Scientist: What surface does the binder cover on this Zn-ribbon domain-containing OB-fold protein from Actinomycetes bacterium? These are the sequences.

Target: MDPAAREFYRRLAEDGSLATTRCETCRRTSFPPRVRCPGCGAPQEWVELPRRGRLHAFTTQETAARFRAPAVLALTELGEAVLPGIVNAPYESLAIGQEVHVELRREPETGLTLLGFEPA

Starting binder: RVEVVEAEIEIEDEDGEITIQRLRARANSRVPHPPPEEEGGAEEVVRLLARLLLRRLKARRIRIRIRRRIQ

The predicted pose of the binder on its target:
């Protein structure tokens, strides 16, 4: 596991902190967290993310059904960053911009950092 | 504005068998924090799904083809 990913999970587990990295130079916040800014290579700082956000993108239910019911793969805007996760609701019930809140979910088998999102 | 894309995910399993998964994704057409490279949106959701399928199904290879974009 790369150092930034290790720190992300450490902060969640030990501090209850959902955080990612923001470039000190260009001020972009992005996910997944990285030691160096993917855009300019400058050092990054850790910043806290809110636990409530809005659906930015999601896919059809048939792709999500492979993760047991009911799961929709989604990107959610949490503050300045967009994070991936699983929404526990049918595709047809969801709308872009809909508010959701974070539930913590570990997906070590995929190598991706995924969160759970619950409709508000 | 809501962007809708239709895509195909081609999955090659360990035995060389090819499966095509067709799907539709919805996304906000405006990226709230545009990076030098595009992140977020319907195409990113499809790529994320493809990466998950690669690992979950132990596939040898996955290809993504965006067939069309609908506004």
């Amino acid at each position: 596991m790369d150092p930034a990913a290790r720190e992300f999970y450490r902060r969640l587990a030990e501090d209850g902190s959902l955080a990612t990295t923001r470039c000190e130079t260009c001020r972009r916040t992005s996910f997944p967290p990285r030691v160096r800014c993917p855009g300019c290579g400058a050092p990054q700082e850790w910043v806290e993310l809110p636990r409530r956000g809005r659906l930015h993108a999601f896919t059809t239910q048939e792709t999500a059904a492979r993760f047991r019911a009911p799961a929709v793969l989604a990107l959610t805007e949490l503050g300045e960053a967009v994070l991936p996760g699983i929404v526990n609701a049918p595709y047809e019930s969801l709308a872009i911009g809909q508010e959701v809140h974070v539930e913590l979910r570990r997906e070590p088998e995929t190598g991706l950092t995924l969160l759970g999102f619950e409709p508000a | 504005r809501v962007e809708v894309v239709e895509a195909e995910i081609e999955i090659e399993d360990e035995d060389g068998e090819i499966t095509i998964q067709r799907l539709r994704a919805r996304a906000n057409s405006r990226v709230p924090h545009p990076p030098p490279e595009e992140e977020g949106g319907a195409e990113e959701v499809v790529r994320l799904l493809a990466r998950l399928l690669l690992r979950r199904l132990k596939a040898r290879r996955i290809r993504i083809r965006i067939r069309r974009r609908i506004q």

Colleague: It covers an exposed strand edge and the largely nonpolar face beside it. The binder's second strand pairs with the target backbone at His56, Phe58 and Thr60, while its helix lies across target Phe67, Leu73 and Leu75. All structures and effects on binding here are computational predictions, not measurements.

Scientist: Taking the starting binder as the incumbent, the best design so far, what does proline 36 to lysine do?

Colleague: Predicted affinity is essentially unchanged. Neither side chain makes lasting contact from this loop. Elsewhere, binder Asp13 gains a salt bridge to target Arg66 and binder Leu49 leaves target Thr63. The incumbent stays.

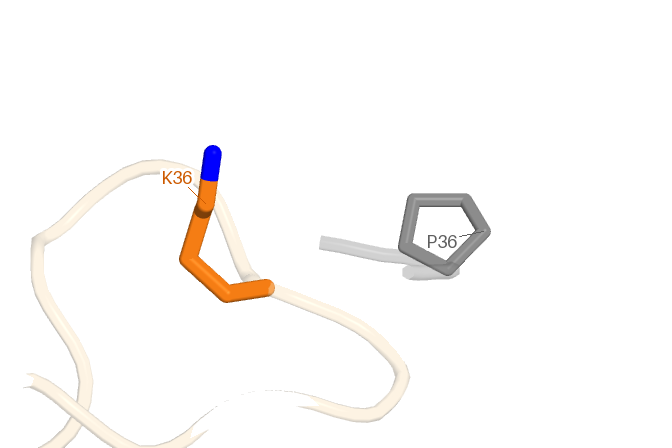
Proline 36 to lysine, with the old binder overlaid on the new pose, the old side chain gray and the new orange; target residues, blue in close-ups, are too distant to appear. Here and below, any dashes link polar atoms that lie close in one sampled model; the text counts only contacts that most of the models share.

Scientist: And proline 36 to glycine?

Colleague: It is predicted to be tolerated, without displacing the incumbent. Glycine allows more backbone freedom, but it too stays clear of the target.

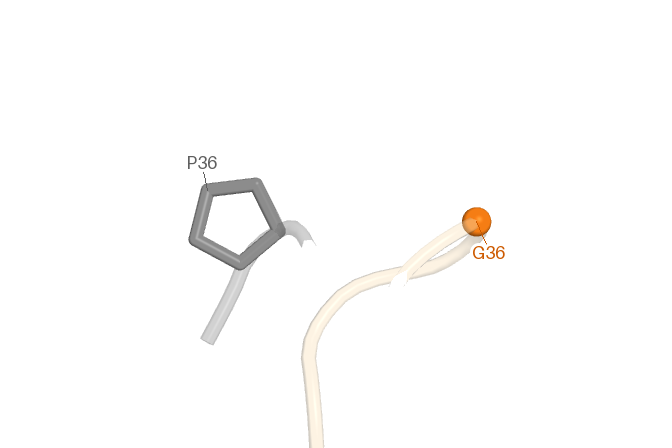
Proline 36 to glycine, with the old binder overlaid on the new pose and no target residue nearby.

Scientist: What about alanine 25 to serine, glycine 41 to serine, leucine 53 to methionine and arginine 55 to leucine together?

Colleague: Computed binding goes down, and no reliable pose emerges. In the incumbent, strand residue Ala25 rests on target Thr59, while the helix's Gly41 and Leu53 only graze the target. Binder Arg55 hydrogen-bonds to the backbone of target Thr110, which a leucine side chain cannot do, though any of these replacements could contribute.

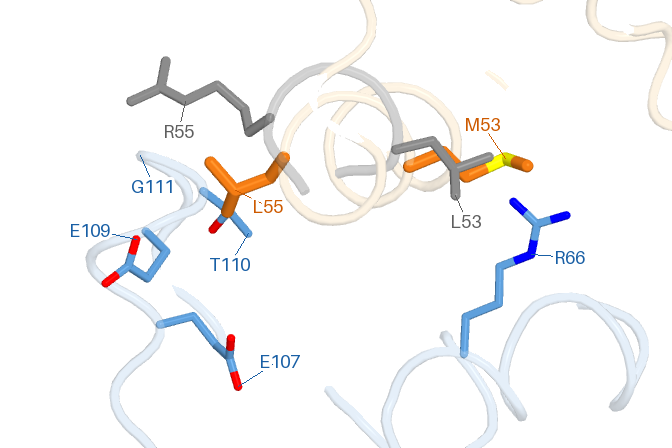
Arginine 55 to leucine and leucine 53 to methionine, overlaid on the earlier pose near target Arg66, Glu109 and Thr110.

Scientist: How does proline 36 to glutamate fare?

Colleague: The predicted effect is neutral, so proline stays. Glutamate finds no steady partner either, suggesting that charge matters little at this loop position.

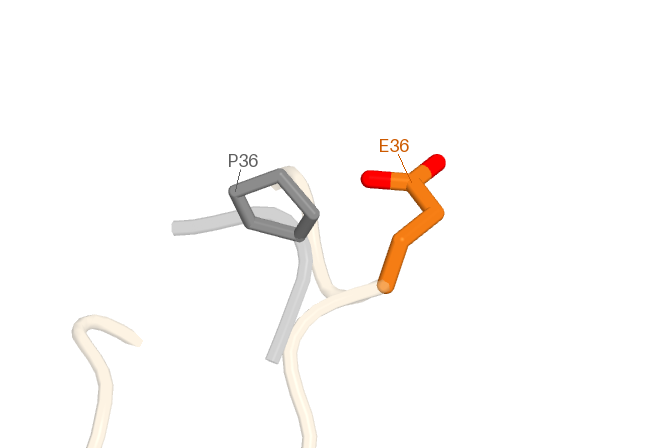
Proline 36 to glutamate, with the old binder overlaid on the new pose and no target residue nearby.

Scientist: Suppose we combine alanine 27 to asparagine, leucine 49 to arginine and arginine 55 to aspartate?

Colleague: That gives a predicted loss, with no dependable pose. Binder Ala27 had fitted against target Ala57, and Leu49 against target Thr63, Phe67 and Leu73. Arginine may bring an unwelcome charge to that mostly nonpolar patch, and aspartate may be too short to reach target Thr110. The incumbent stands.

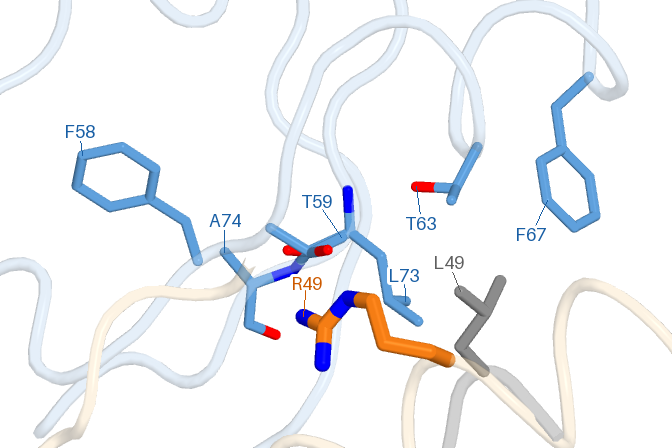
Leucine 49 to arginine, overlaid on the earlier pose among target Thr59, Thr63, Phe67 and Leu73.

Scientist: What happens with arginine 26 to glutamine and asparagine 28 to glutamine?

Colleague: Predicted affinity is higher, and this variant becomes the incumbent. Strand residue Gln26 keeps arginine's backbone pairing with target Phe58, its packing against Phe58, Tyr91 and Ile96, and its hydrogen bond to Tyr91. In the following loop, binder Gln28 keeps asparagine's contacts with target His56 and Ile96. The contacts therefore don't explain the gain.

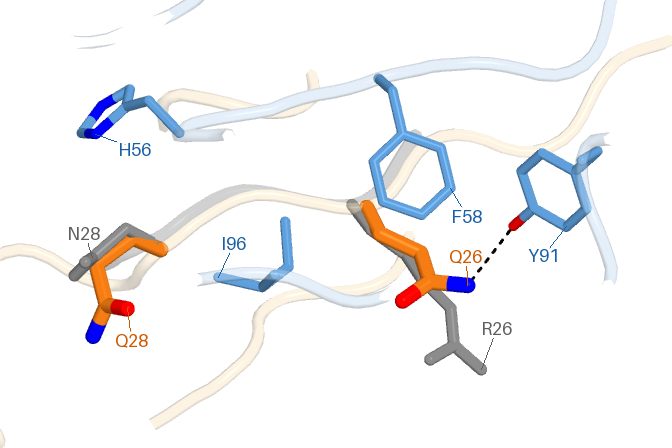
Arginine 26 to glutamine and asparagine 28 to glutamine beside target His56, Phe58, Tyr91 and Ile96.

Scientist: From there, what about glutamine 28 to valine, histidine 33 to phenylalanine and leucine 49 to glutamine?

Colleague: The predicted effect is positive, and all three are carried forward. Binder Val28 retains the backbone bond to target His56 but loses touch with Ile96. Loop position 33 has no steady contact before or after. Binder Gln49 lies against target Leu73 as leucine did, and binder Val45 now reaches it too. No single replacement can take the credit.

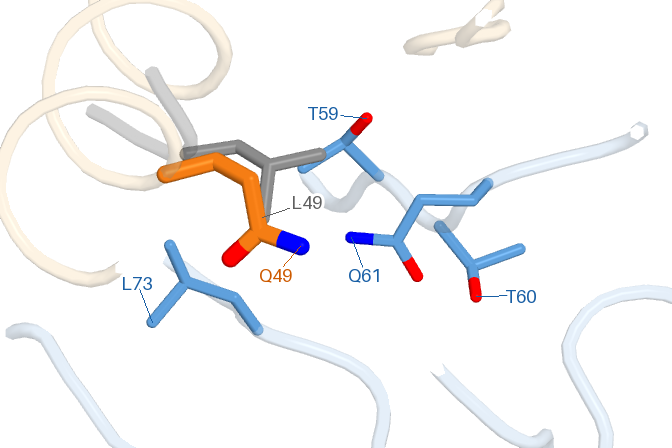
Leucine 49 to glutamine near target Thr59, Gln61 and Leu73.

Scientist: And alanine 50 to threonine alone?

Colleague: It is predicted to be severely damaging, leaving no trustworthy pose, so alanine stays. Binder Ala50 has no steady target contact. Threonine branches close to the backbone and suits helices less well, so it may disturb the binder's own fold.

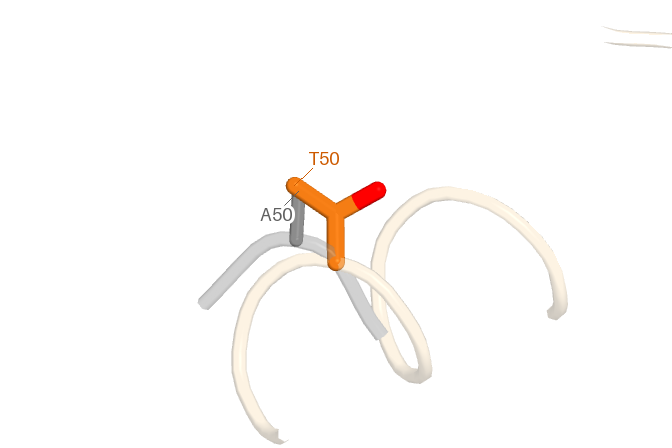
Alanine 50 to threonine, with no target residue close enough to draw.

Scientist: What comes of arginine 24 to tyrosine, glycine 40 to asparagine, leucine 52 to threonine and leucine 53 to methionine?

Colleague: Predicted affinity is lower, and the incumbent holds. Binder Tyr24 preserves the strand pairing but loses arginine's packing on target Tyr91. The loop's Asn40 adds contact with target His56 and Val82, and binder Met53 merely brushes Glu62. In the helix, Thr52 meets only target Pro70, where leucine covered Leu73, Thr110, Leu112 and Leu114. Uncovering that patch plausibly contributes.

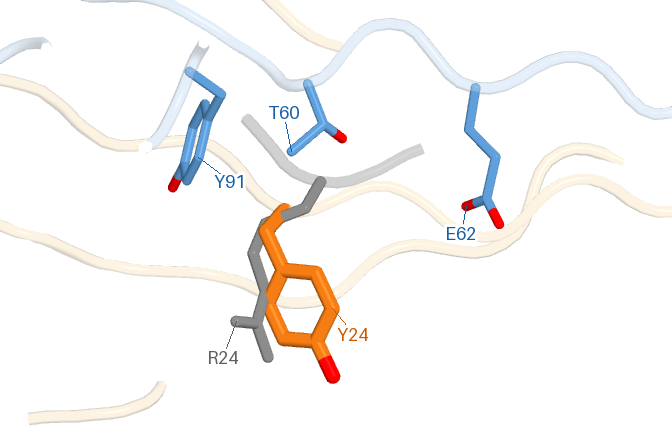
Arginine 24 to tyrosine beside target Thr60, Glu62 and Tyr91.

Scientist: How about leucine 52 to tyrosine?

Colleague: Computed binding goes up, making this the incumbent. Tyrosine keeps leucine's contacts with target Leu73, Thr110, Leu112 and Leu114 and extends to Ile86. The larger ring probably fills this mostly hydrophobic patch better, and here the replacement acts alone.

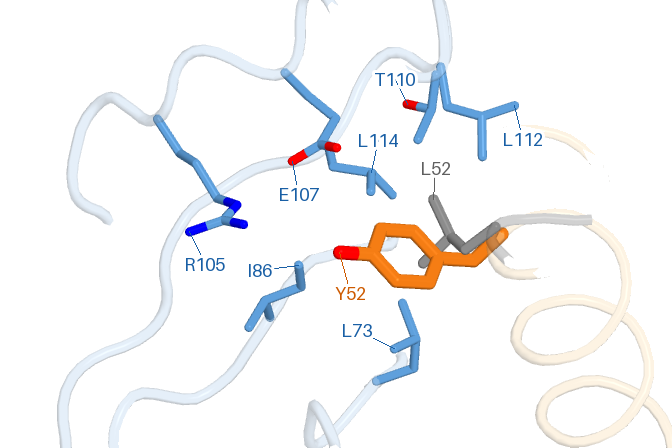
Leucine 52 to tyrosine among target Leu73, Ile86, Thr110, Leu112 and Leu114.

Scientist: Next, valine 28 to alanine with proline 35 to aspartate?

Colleague: Predicted affinity holds level, so neither is kept. Binder Ala28 retains the backbone bond to target His56 but gives up side-chain packing there and on Ile96. In the loop, Asp35 forms a salt bridge with target Arg28, where proline had no partner. These effects may cancel, or both may be small.

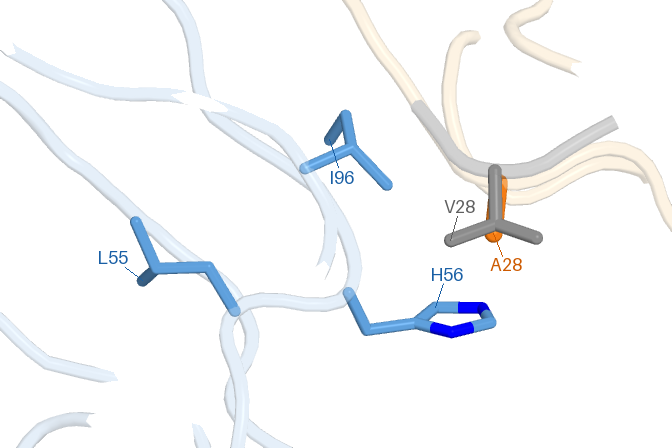
Valine 28 to alanine near target Leu55, His56 and Ile96.

Scientist: And glutamine 49 to alanine?

Colleague: It is predicted to be tolerated, though the incumbent remains. Glutamine lies against target Thr59 and Leu73, whereas alanine only skims Gln61 and Leu73. That packing appears dispensable.

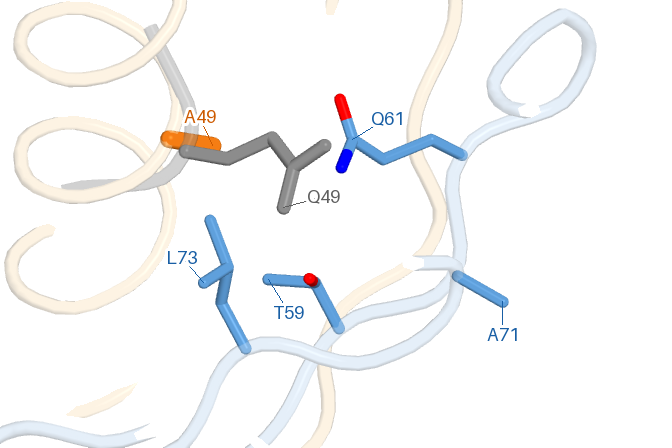
Glutamine 49 to alanine near target Thr59, Gln61 and Leu73.

Scientist: What does glutamine 21 to valine do alongside valine 45 to leucine?

Colleague: The predicted loss is large, and both are dropped. On the strand, Val21 settles against target Gln61 and Phe67, improving on glutamine's glancing contact. Binder Leu45 keeps valine's site on target Ala57, Phe58, Thr59, Ala74 and Leu75, and adds Leu73. But binder Glu44 loses target Leu75, and binder Tyr52 loses Leu73 and Ile86. The longer leucine may be pushing the helix out of place.

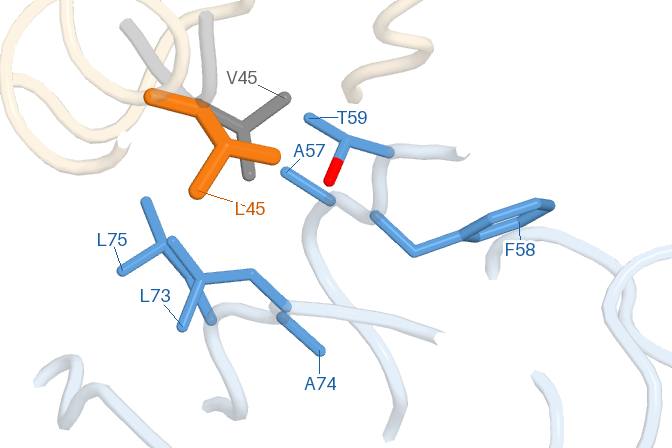
Valine 45 to leucine among target Ala57, Phe58, Thr59, Leu73, Ala74 and Leu75.

Scientist: What about glutamine 21 to valine, serine 29 to proline, proline 35 to aspartate and leucine 54 to alanine?

Colleague: This set is predicted to be advantageous and becomes the incumbent. Binder Val21 rests on target Gln61, while loop positions 29 and 35 and helix position 54 have no steady contact before or after. Binder Leu53 and Arg56 now meet target Phe67, and Arg56 also reaches Glu109. The helix may sit better, but the credit cannot be divided.

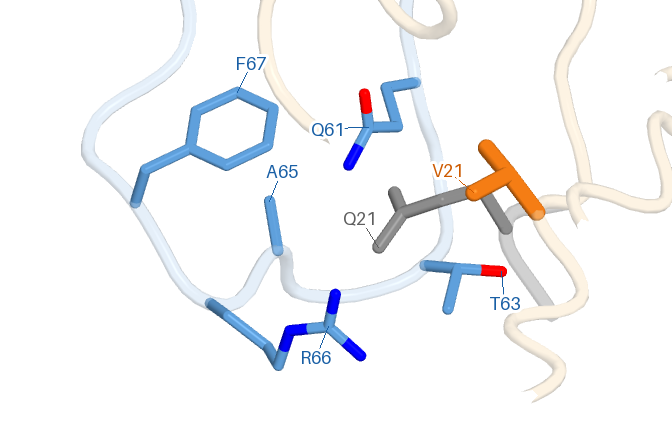
Glutamine 21 to valine near target Gln61, Thr63 and Phe67.

Scientist: And valine 28 to alanine with valine 45 to leucine?

Colleague: Computed binding drops sharply, so both valines stay. Binder Ala28 still holds target His56, and Leu45 again adds Leu73. However, binder Arg24 loses its backbone bond to target Thr59, its salt bridge to Glu62 and its packing on Tyr91. Leucine is the likelier cause, since Ala28 appeared in a neutral variant and Leu45 now features in two heavy predicted losses.

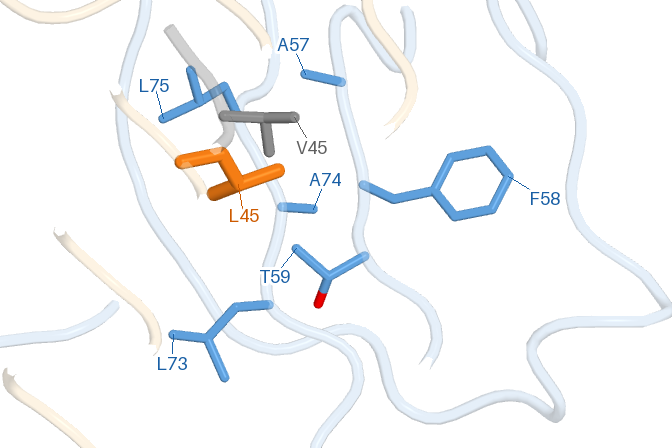
Valine 45 to leucine beside target Ala57, Thr59, Leu73 and Leu75.

Scientist: What is the effect of threonine 19 to tryptophan?

Colleague: The predicted effect is negative, and threonine stays. This strand residue trades a hydrogen bond to target Arg66 for packing on Arg66 and Phe67. Binder Arg56 loses target Phe67, and the bonds from binder Arg22 to target Thr63 and from Arg24 to target Glu62 disappear. The bulky ring seems to disrupt more than it adds.

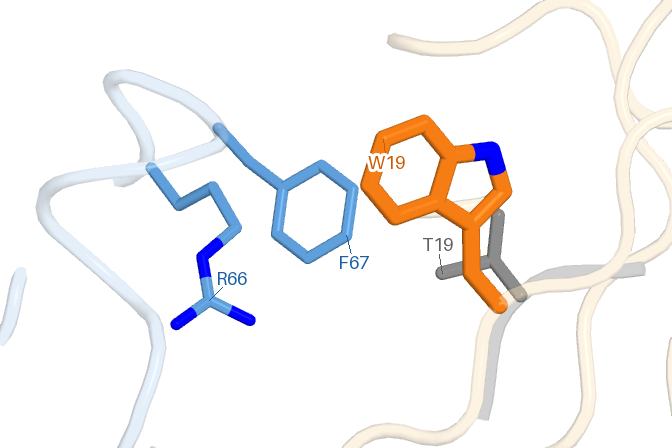
Threonine 19 to tryptophan beside target Arg66 and Phe67.

Scientist: Consider valine 21 to glutamate, glutamine 26 to phenylalanine, valine 45 to threonine and glutamine 49 to valine.

Colleague: Predicted affinity is far lower, with no credible pose, and nothing is kept. The new side chains cannot make binder Gln26's hydrogen bond to target Tyr91 or Gln49's to target Gln61. Glutamate puts a charge where Val21 met target Gln61, and threonine brings a hydroxyl into Val45's largely nonpolar site. Any of these could matter.

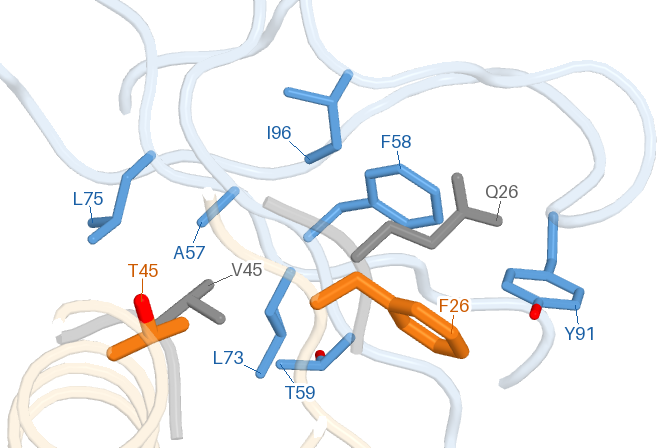
Glutamine 26 to phenylalanine and valine 45 to threonine near target Phe58, Thr59, Leu75, Tyr91 and Ile96.

Scientist: How do isoleucine 20 to arginine, valine 28 to alanine and glycine 40 to leucine fare?

Colleague: They are predicted to be very damaging together, so the incumbent stays. On the strand, Arg20 loses isoleucine's faint contact with target Thr63. Binder Ala28 keeps only its backbone bond to target His56, while Leu40 gains contact with His56 and Val82, and binder Arg55 leaves target Leu112. These shifts hardly explain so large a drop. The loop may need glycine's flexibility, which would also fit the earlier asparagine variant.

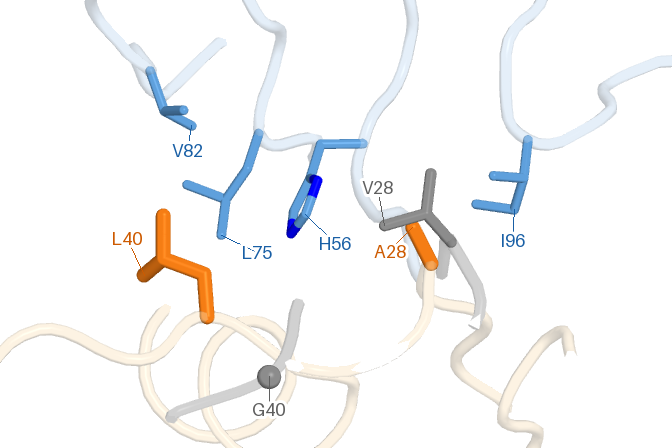
Valine 28 to alanine and glycine 40 to leucine near target His56, Leu75, Val82 and Ile96.

Scientist: What about isoleucine 20 to valine, alanine 27 to valine, valine 45 to aspartate and arginine 55 to histidine?

Colleague: There is a steep predicted loss, and no convincing pose. Binder Ile20 had little contact to lose, but valine at 27 may crowd target Ala57. Aspartate at 45 would bury a charge, and histidine at 55 may not reach target Thr110. Their effects cannot be separated, and none is adopted.

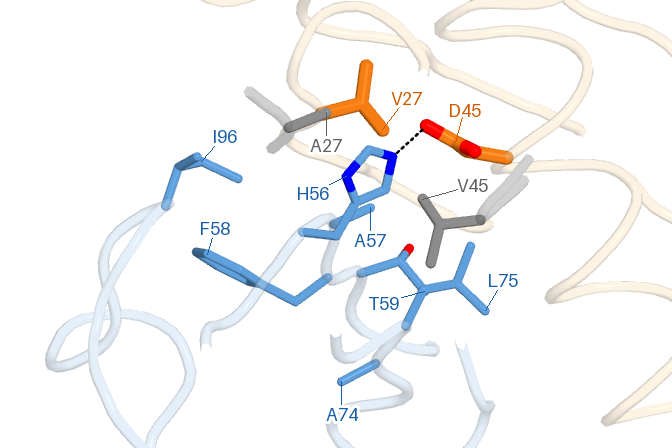
Valine 45 to aspartate and alanine 27 to valine near target His56, Ala57, Phe58 and Leu75.

Scientist: Which design comes out best overall?

Colleague: The incumbent, whose interface is confidently modelled and whose predicted affinity is far above the start's. It carries Val21, Gln26, Val28, Pro29, Phe33, Asp35, Gln49, Tyr52 and Ala54.

Final binder: RVEVVEAEIEIEDEDGEITIVRLRAQAVPRVPFPDPEEEGGAEEVVRLQARYLARRLKARRIRIRIRRRIQ

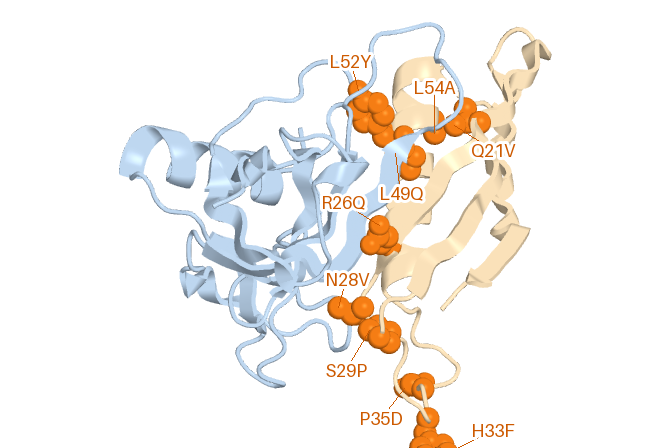
The final complex, with the target pale blue, the binder pale orange and side chains that differ from the start as orange spheres.

Scientist: So what does this target want from a binder?

Colleague: The predictions favor a strand paired with target His56 through Glu62, with a helix seated closely beside it. Along the binder's strand, that means small alanines at 25 and 27, glutamine at 26 to hydrogen-bond with target Tyr91, and arginine at 24 for salt bridges to target Glu62 and Glu92. Threonine at 19, Asp13 and Glu17 give target Arg66 polar partners.

On the binder's helix, they favor compact, nonpolar valine at 45, leucine at 48 against target Leu73 and Pro84, and tyrosine at 52 over target Leu73 and Leu112. Binder Arg55 and Arg56 engage the target loop around Glu109 and Thr110. Position 36 is permissive, and 49 accepts alanine.

The clearest things to avoid are tryptophan at 19 and threonine at 50. Evidence from combined replacements also argues against enlarging or polarizing Val45, shrinking position 52, or replacing Gly40 or Arg55. Added contacts bring no assured predicted gain, especially when neighboring ones are lost.